The target was a tetratricopeptide repeat protein from an unclassified Streptomyces.

Target sequence: TARNSLASSYRQAGRTREAITIEERVVADRERLLGGEHPHTLTARANLATSYWQAGRTEESIDLLEQVAADTERLLGGDHPSTLTARHNLATSYQQAGRTEESIDL

Starting minibinder sequence: SSSLDDDDVEFRLNPKNLKKNIREFFYRVRRAYKDVISDLSEEDAEELFSLYAALIMTKFLRAIAKGEKSVTVSGKEFLKIFKLFRSN

Computed backbone of the complex, before any changes:
């Protein structure tokens, strides 16, 4: 949609705060209109997580990435028994490692 | 009969070549499933790849948190996500 394209343009221009503002609204609207497990809602959360990452809000990004992964894996029939523990350890390990690859950009 | 299952890719968590290997994997996925995803609108295709990329990033972060030296990524997972977009 037009809002999705605008947020993407802001991200590409390095205007992550503006991208986040739009993306938070897109997430909320899609959750309300389509439901939290709809693939377009999952993608909206993924885009927001990317923007959080680019803005240096790594803990929020990781938390959201874990939520998206857990929901997607459940829909695909996967098992994921330790999500909460993995989220906490993931944030700590990323901060300690300091060498995690840049976000994947297609 | 399209089977990127045969193209499961193990990513070593050595940063020297990791970014290049991920990029090459996404290129192979796009080529392998080009005809299958052509039924999606351009917007839906972009959203599919965005979701898949986030899932791969999460797999990397989880592996790093666990101290693992590699992660395996499957094109089969891509096809399952594609089917979510087709069914919704």
């Amino acid at each position: 949609t037009a809002r999705n394209s605008l947020a993407s343009s802001y991200r590409q221009a390095g205007r992550t705060r503006e991208a986040i503002t739009i993306e938070e609204r897109v997430v909320a609207d899609r959750e309300r209109l389509l439901g939290g497990e709809h693939p377009h809602t999952l993608t909206a959360r993924a885009n927001l997580a990317t923007s959080y990452w680019q803005a240096g809000r790594t803990e929020e990004s990781i938390d959201l990435l874990e939520q998206v992964a857990a929901d997607t894996e459940r829909l695909l029939g996967g098992d994921h028994p330790s999500t909460l523990t993995a989220r906490h350890n993931l944030a700590t390990s990323y901060q300690q490692a300091g060498r995690t690859e840049e976000s994947i950009d297609l | 009969s399209s089977s990127l299952d045969d193209d499961d890719v193990e990513f070593r968590l050595n940063p020297k070549n990791l970014k290049k290997n991920i990029r090459e994997f996404f290129y192979r996925v796009r080529r392998a499933y080009k005809d299958v995803i052509s039924d999606l609108s351009e917007e839906d295709a972009e959203e599919l790849f965005s979701l898949y990329a986030a899932l791969i990033m999460t797999k990397f972060l989880r592996a790093i948190a666990k101290g693992e030296k590699s992660v395996t990524v499957s094109g089969k997972e891509f096809l399952k996500i594609f089917k979510l977009f087709r069914s919704n």

All structures and binding effects described here were computed, and none were measured.

In the first trial, predicted affinity after the binder mutations P15->S and R62->K turned out about the same, so the starting design remained the baseline. R62, on the binder's second helix, had formed salt bridges with target E66 and E73, whereas lysine kept the charge but held neither. In a loop, S15 gave up only proline's faint contact with target E101.

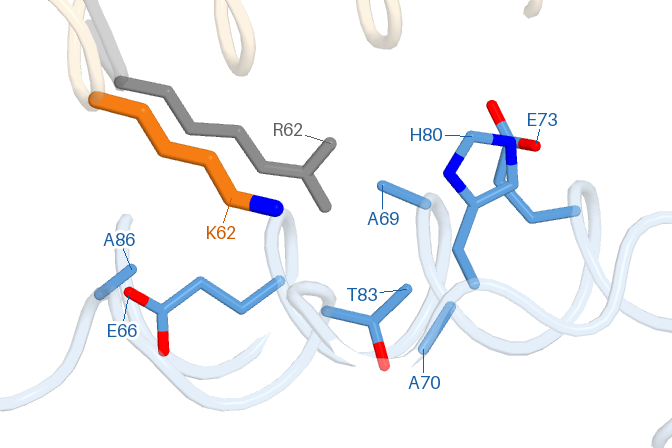
R62->K near target E66 and E73, with the old side chain gray, the new one orange and target residues blue. In every panel, a dashed line is a polar contact in that particular model; only those that persist from model to model count as bonds in the text.

The next trial, L51->I on the second helix, was a large predicted regression from the baseline. Isoleucine still touched target L42 and added target V68. Hydrogen bonds formed elsewhere, but binder D44 lost its bond to target H40, and binder E47 its backbone bond with target T43. Branching close to the backbone may have disturbed how the helix sat.

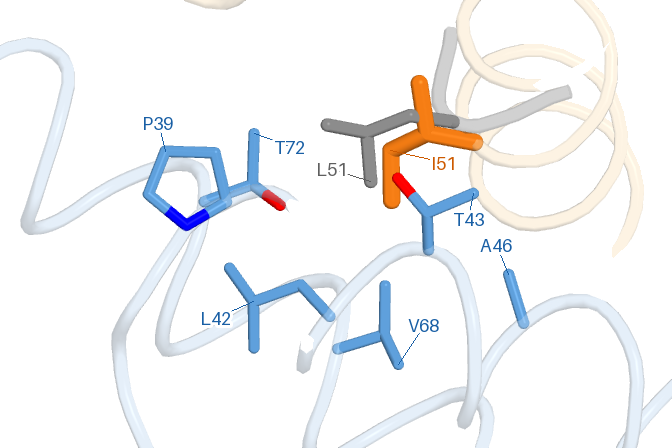
L51->I beside target L42, T43 and V68.

For A54->V with M57->E, the prediction was much weaker binding. On the second helix, valine reached beyond target A46 to L65 and V68, while glutamate lost methionine's packing against target W53 and L65. The binder shifted, and its L61 also left target W53. Either extra bulk or a charge facing a hydrophobic patch could have been responsible.

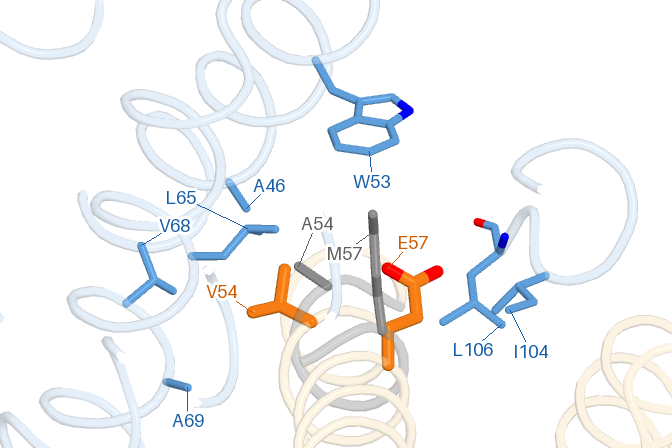
A54->V and M57->E near target A46, W53, L65 and V68.

Frankly, the mutant with E47->A and L51->A looked like a long step backward in predicted binding. Binder E47 had made a salt bridge with target R30 and hydrogen bonds with target N4 and T43, while binder L51 rested on target L42. Alanines would supply neither the charge nor the bulk, and the mutant could not be placed reliably on the target.

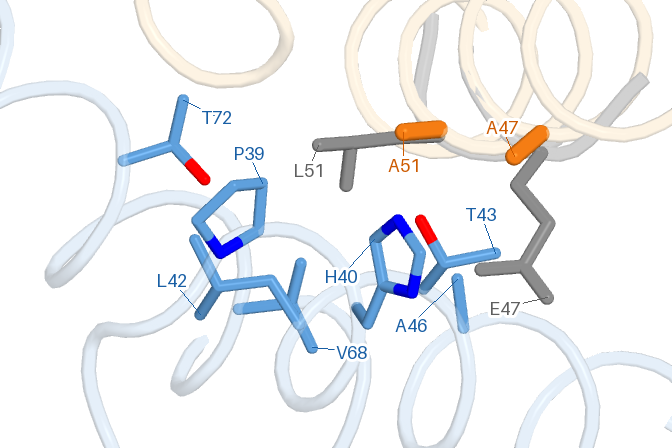
E47->A and L51->A, overlaid on the baseline pose, near target L42 and T43.

Together, R30->W and I64->Y were predicted to leave complex formation largely unaffected. Binder position 30, on the first helix, made no lasting contact with either side chain. On the second helix, Y64 exchanged isoleucine's contact with target T100 for one with target A97, apparently an even trade.

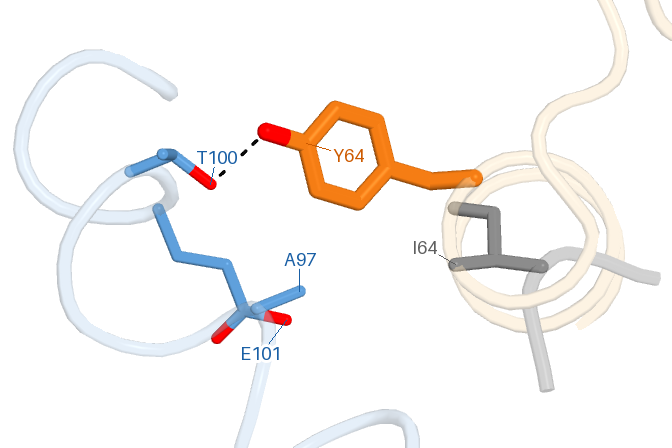
I64->Y near target A97, T100 and E101.

Modelled affinity following L18->A and I56->L came out essentially unchanged. These positions, on the binder's first and second helices, did not engage the target before or after mutation.

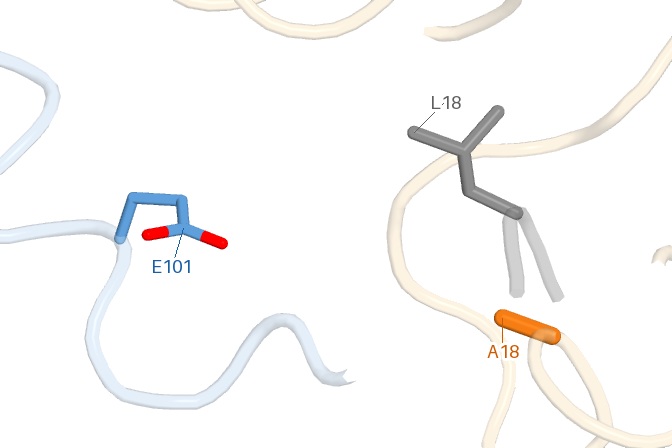
L18->A with target E101.

The trial of A53->G with L61->I brought no real change in predicted binding. On the second helix, glycine dropped a glancing contact with target L106, while I61 kept target W53 and added target I62, L90 and Y94. Touching more residues did not by itself make a better design.

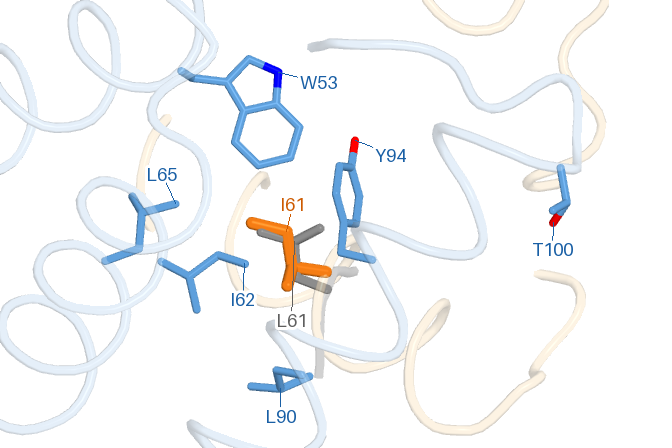
L61->I among target W53, I62, L90 and Y94.

For R62->L alone, computed binding weakened relative to the baseline. Leucine found target L90 but gave up the salt bridges to target E66 and E73. Since the earlier lysine mutant had lost those bridges without penalty, positive charge near this acidic pair may have helped even without a fixed partner.

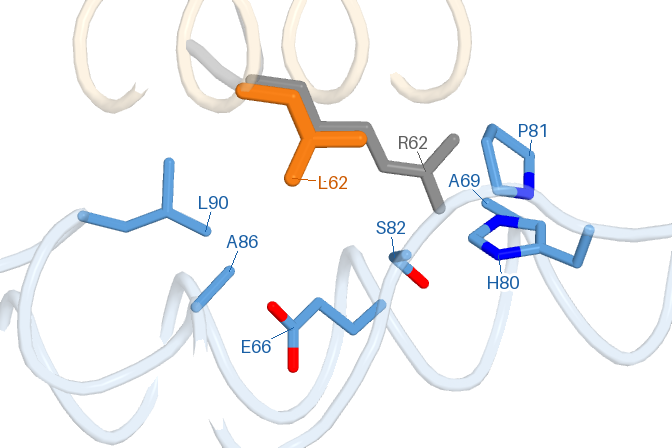
R62->L near target E66 and L90.

The mutant combining T58->H with R62->L looked like a wash in the predictions. L62 had no stable partner, but H58, a helical turn away, extended threonine's contact with target A69 to target L65 and E66. Histidine seemed to offset the cost of R62->L, though the pair did not displace the baseline.

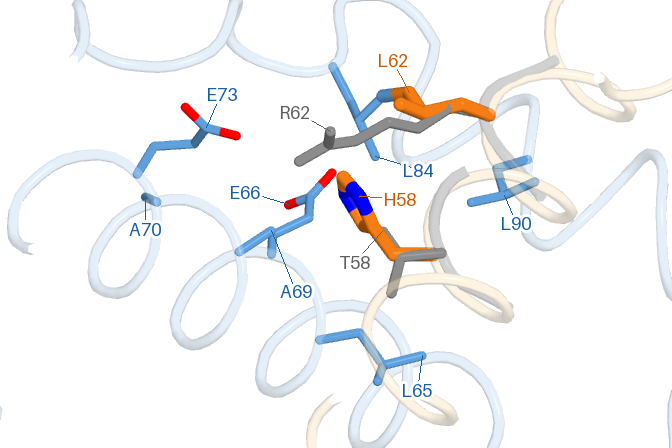
T58->H and R62->L near target L65, E66, A69 and E73.

E47->L with S50->Y was predicted to strongly disfavor complex formation, and no dependable bound arrangement emerged. Leucine could not reproduce glutamate's polar bonds to target N4 and R30. Binder S50 had only grazed target T43, A46 and N47, where tyrosine may have lacked room. Either mutation could have caused the loss.

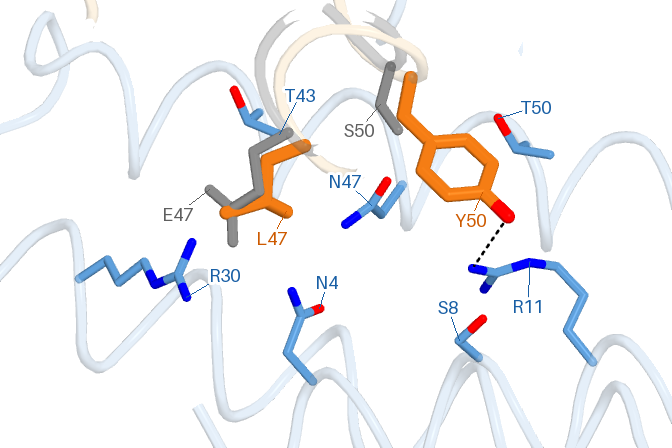
E47->L and S50->Y near target N4, R30, T43 and N47.

Predicted affinity after M57->Q and L84->V stayed about level. Glutamine kept target L65 and traded target W53 for I104, so position 57 could accept a neutral polar residue, at least in this pairing. On the binder's third helix, valine preserved leucine's contacts with target P39, L75 and L76.

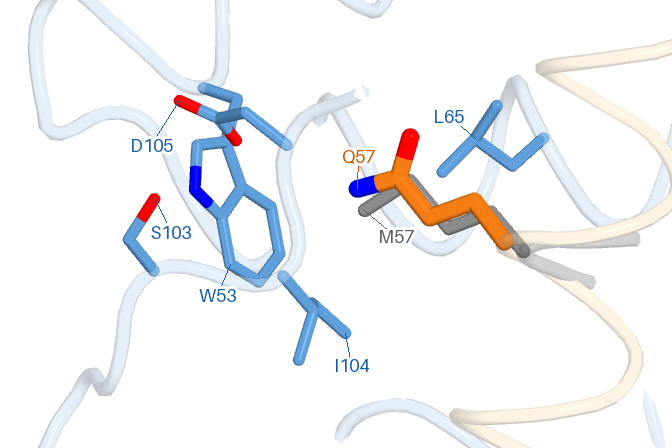
M57->Q near target W53, L65 and I104.

The L55->H trial registered as a regression in modelled binding. Leucine, on the second helix, had nestled against target V68, A69 and T72, and histidine held none of them. Its polar ring probably suited this largely nonpolar surface poorly.

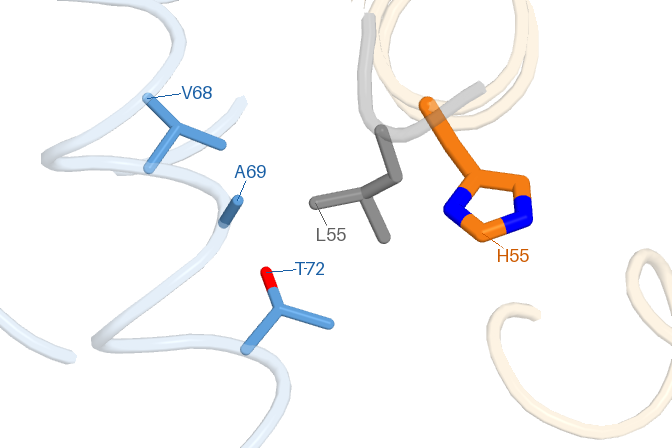
L55->H beside target V68, A69 and T72.

With L61->F and R62->M, the computed verdict was weaker binding. Phenylalanine retained target W53 and added target L90 and Y94, but methionine lost the salt bridges to target E66 and E73. The missing charge was a plausible cause, given R62->L, although the ring's own effect was not isolated.

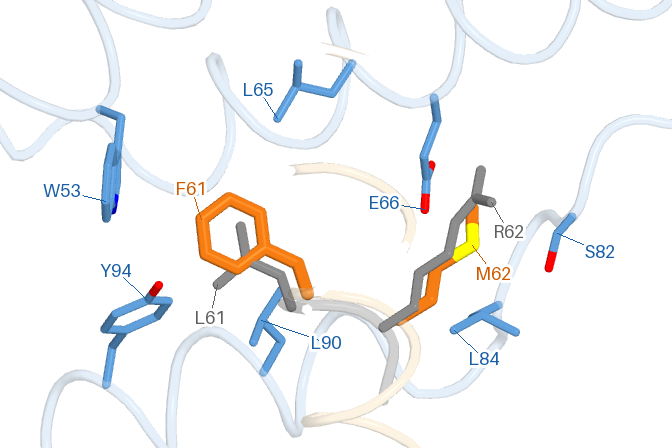
L61->F and R62->M near target W53, E66, L90 and Y94.

The mutant carrying L51->D and N88->Q looked like a major setback for predicted binding, with no trustworthy position on the target. Aspartate put a charge where leucine had met target L42, the likelier problem given the other results at position 51. The binder's terminal N88 had lain against target H38 and P39, and the effect of lengthening it could not be separated out.

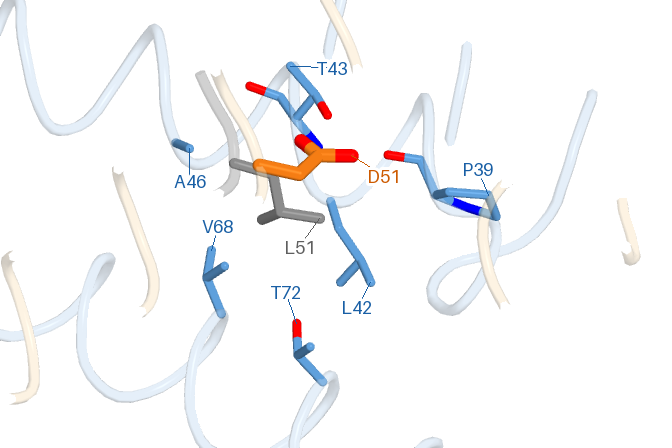
L51->D, overlaid on the baseline pose, near target L42, T43 and V68.

F60->Y was predicted to favor complex formation, and this mutant became the baseline. The mutation added a hydroxyl to a ring on the second helix, but neither residue made a lasting contact with the target, so the contacts did not explain the gain.

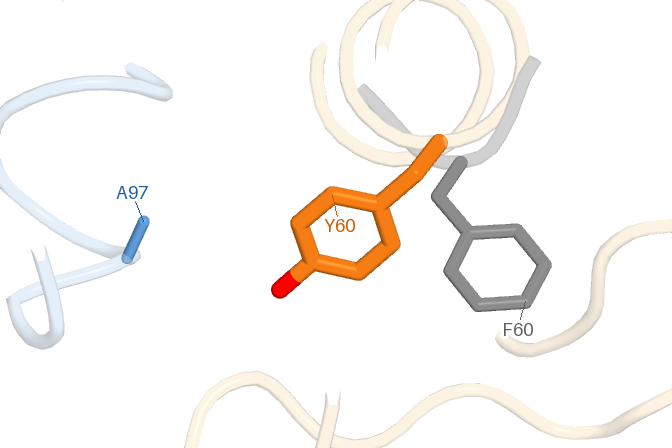
F60->Y with target A97.

Computed affinity following K19->G was about that of the new baseline, and the mutation was not kept. Lysine, on the binder's first helix, had formed a salt bridge with target D105, which glycine merely brushed. That bridge appeared dispensable.

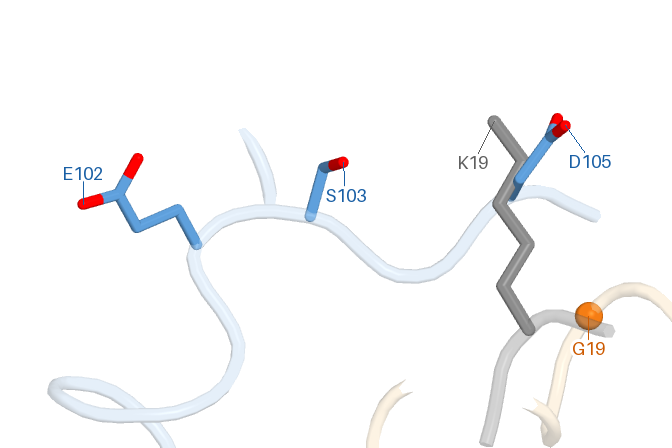
K19->G near target E102, S103 and D105.

The trial of L84->V with N88->Q was a predicted improvement on the baseline, and both mutations were kept. In the Y60 baseline, binder L84 had touched target L76, and binder N88 had no stable partner. V84 instead sat against target P39 and L75, while Q88 met target H38 and P39 and hydrogen-bonded to that histidine. Elsewhere, binder P15 gained a backbone hydrogen bond with target D105, and binder R62 lost its bridge to target E73. Glutamine's longer reach may have helped, but neither mutation was tested alone.

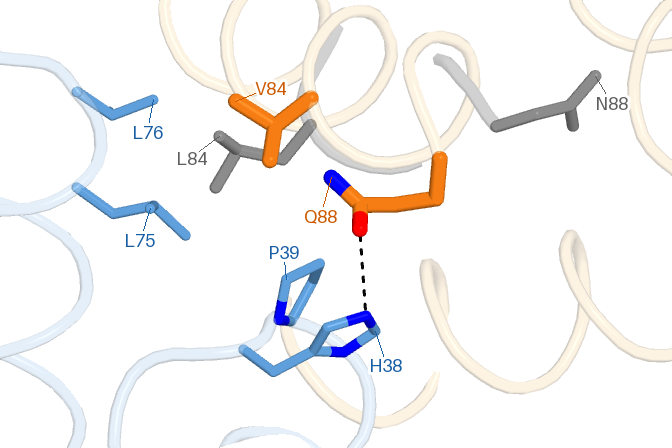
L84->V and N88->Q near target H38, P39, L75 and L76.

The best design overall carried F60->Y, L84->V and N88->Q, and was predicted to bind better than the start.

Final sequence: SSSLDDDDVEFRLNPKNLKKNIREFFYRVRRAYKDVISDLSEEDAEELFSLYAALIMTKYLRAIAKGEKSVTVSGKEFLKIFKVFRSQ

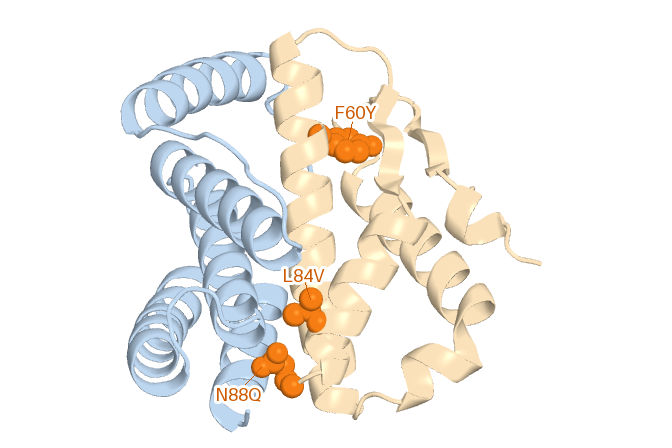
The final complex, with the target pale blue, the binder pale orange and side chains that differ from the start as orange spheres.

Against this target, the predictions favored a binder anchored by its second helix. That meant a glutamate at position 47 facing target N4, R30 and T43, a leucine at 51 against target L42, and another at 55 against target A69. Position 62 did best with a positive charge near target E66, unless histidine at 58 compensated. Tyrosine was preferred to phenylalanine at 60, and valine at 84 with glutamine at 88 suited the patch around target H38, P39 and L75. Binder positions 19, 61 and 64 allowed some variation.

The predictions argued against replacing binder L51, even with isoleucine, against histidine at 55, and against simply removing the charge at 62. Less certainly, because these mutations came in pairs, they also disfavored losing binder E47, adding bulk at 50 or 54, and placing a negative charge at 57, opposite target W53 and L65.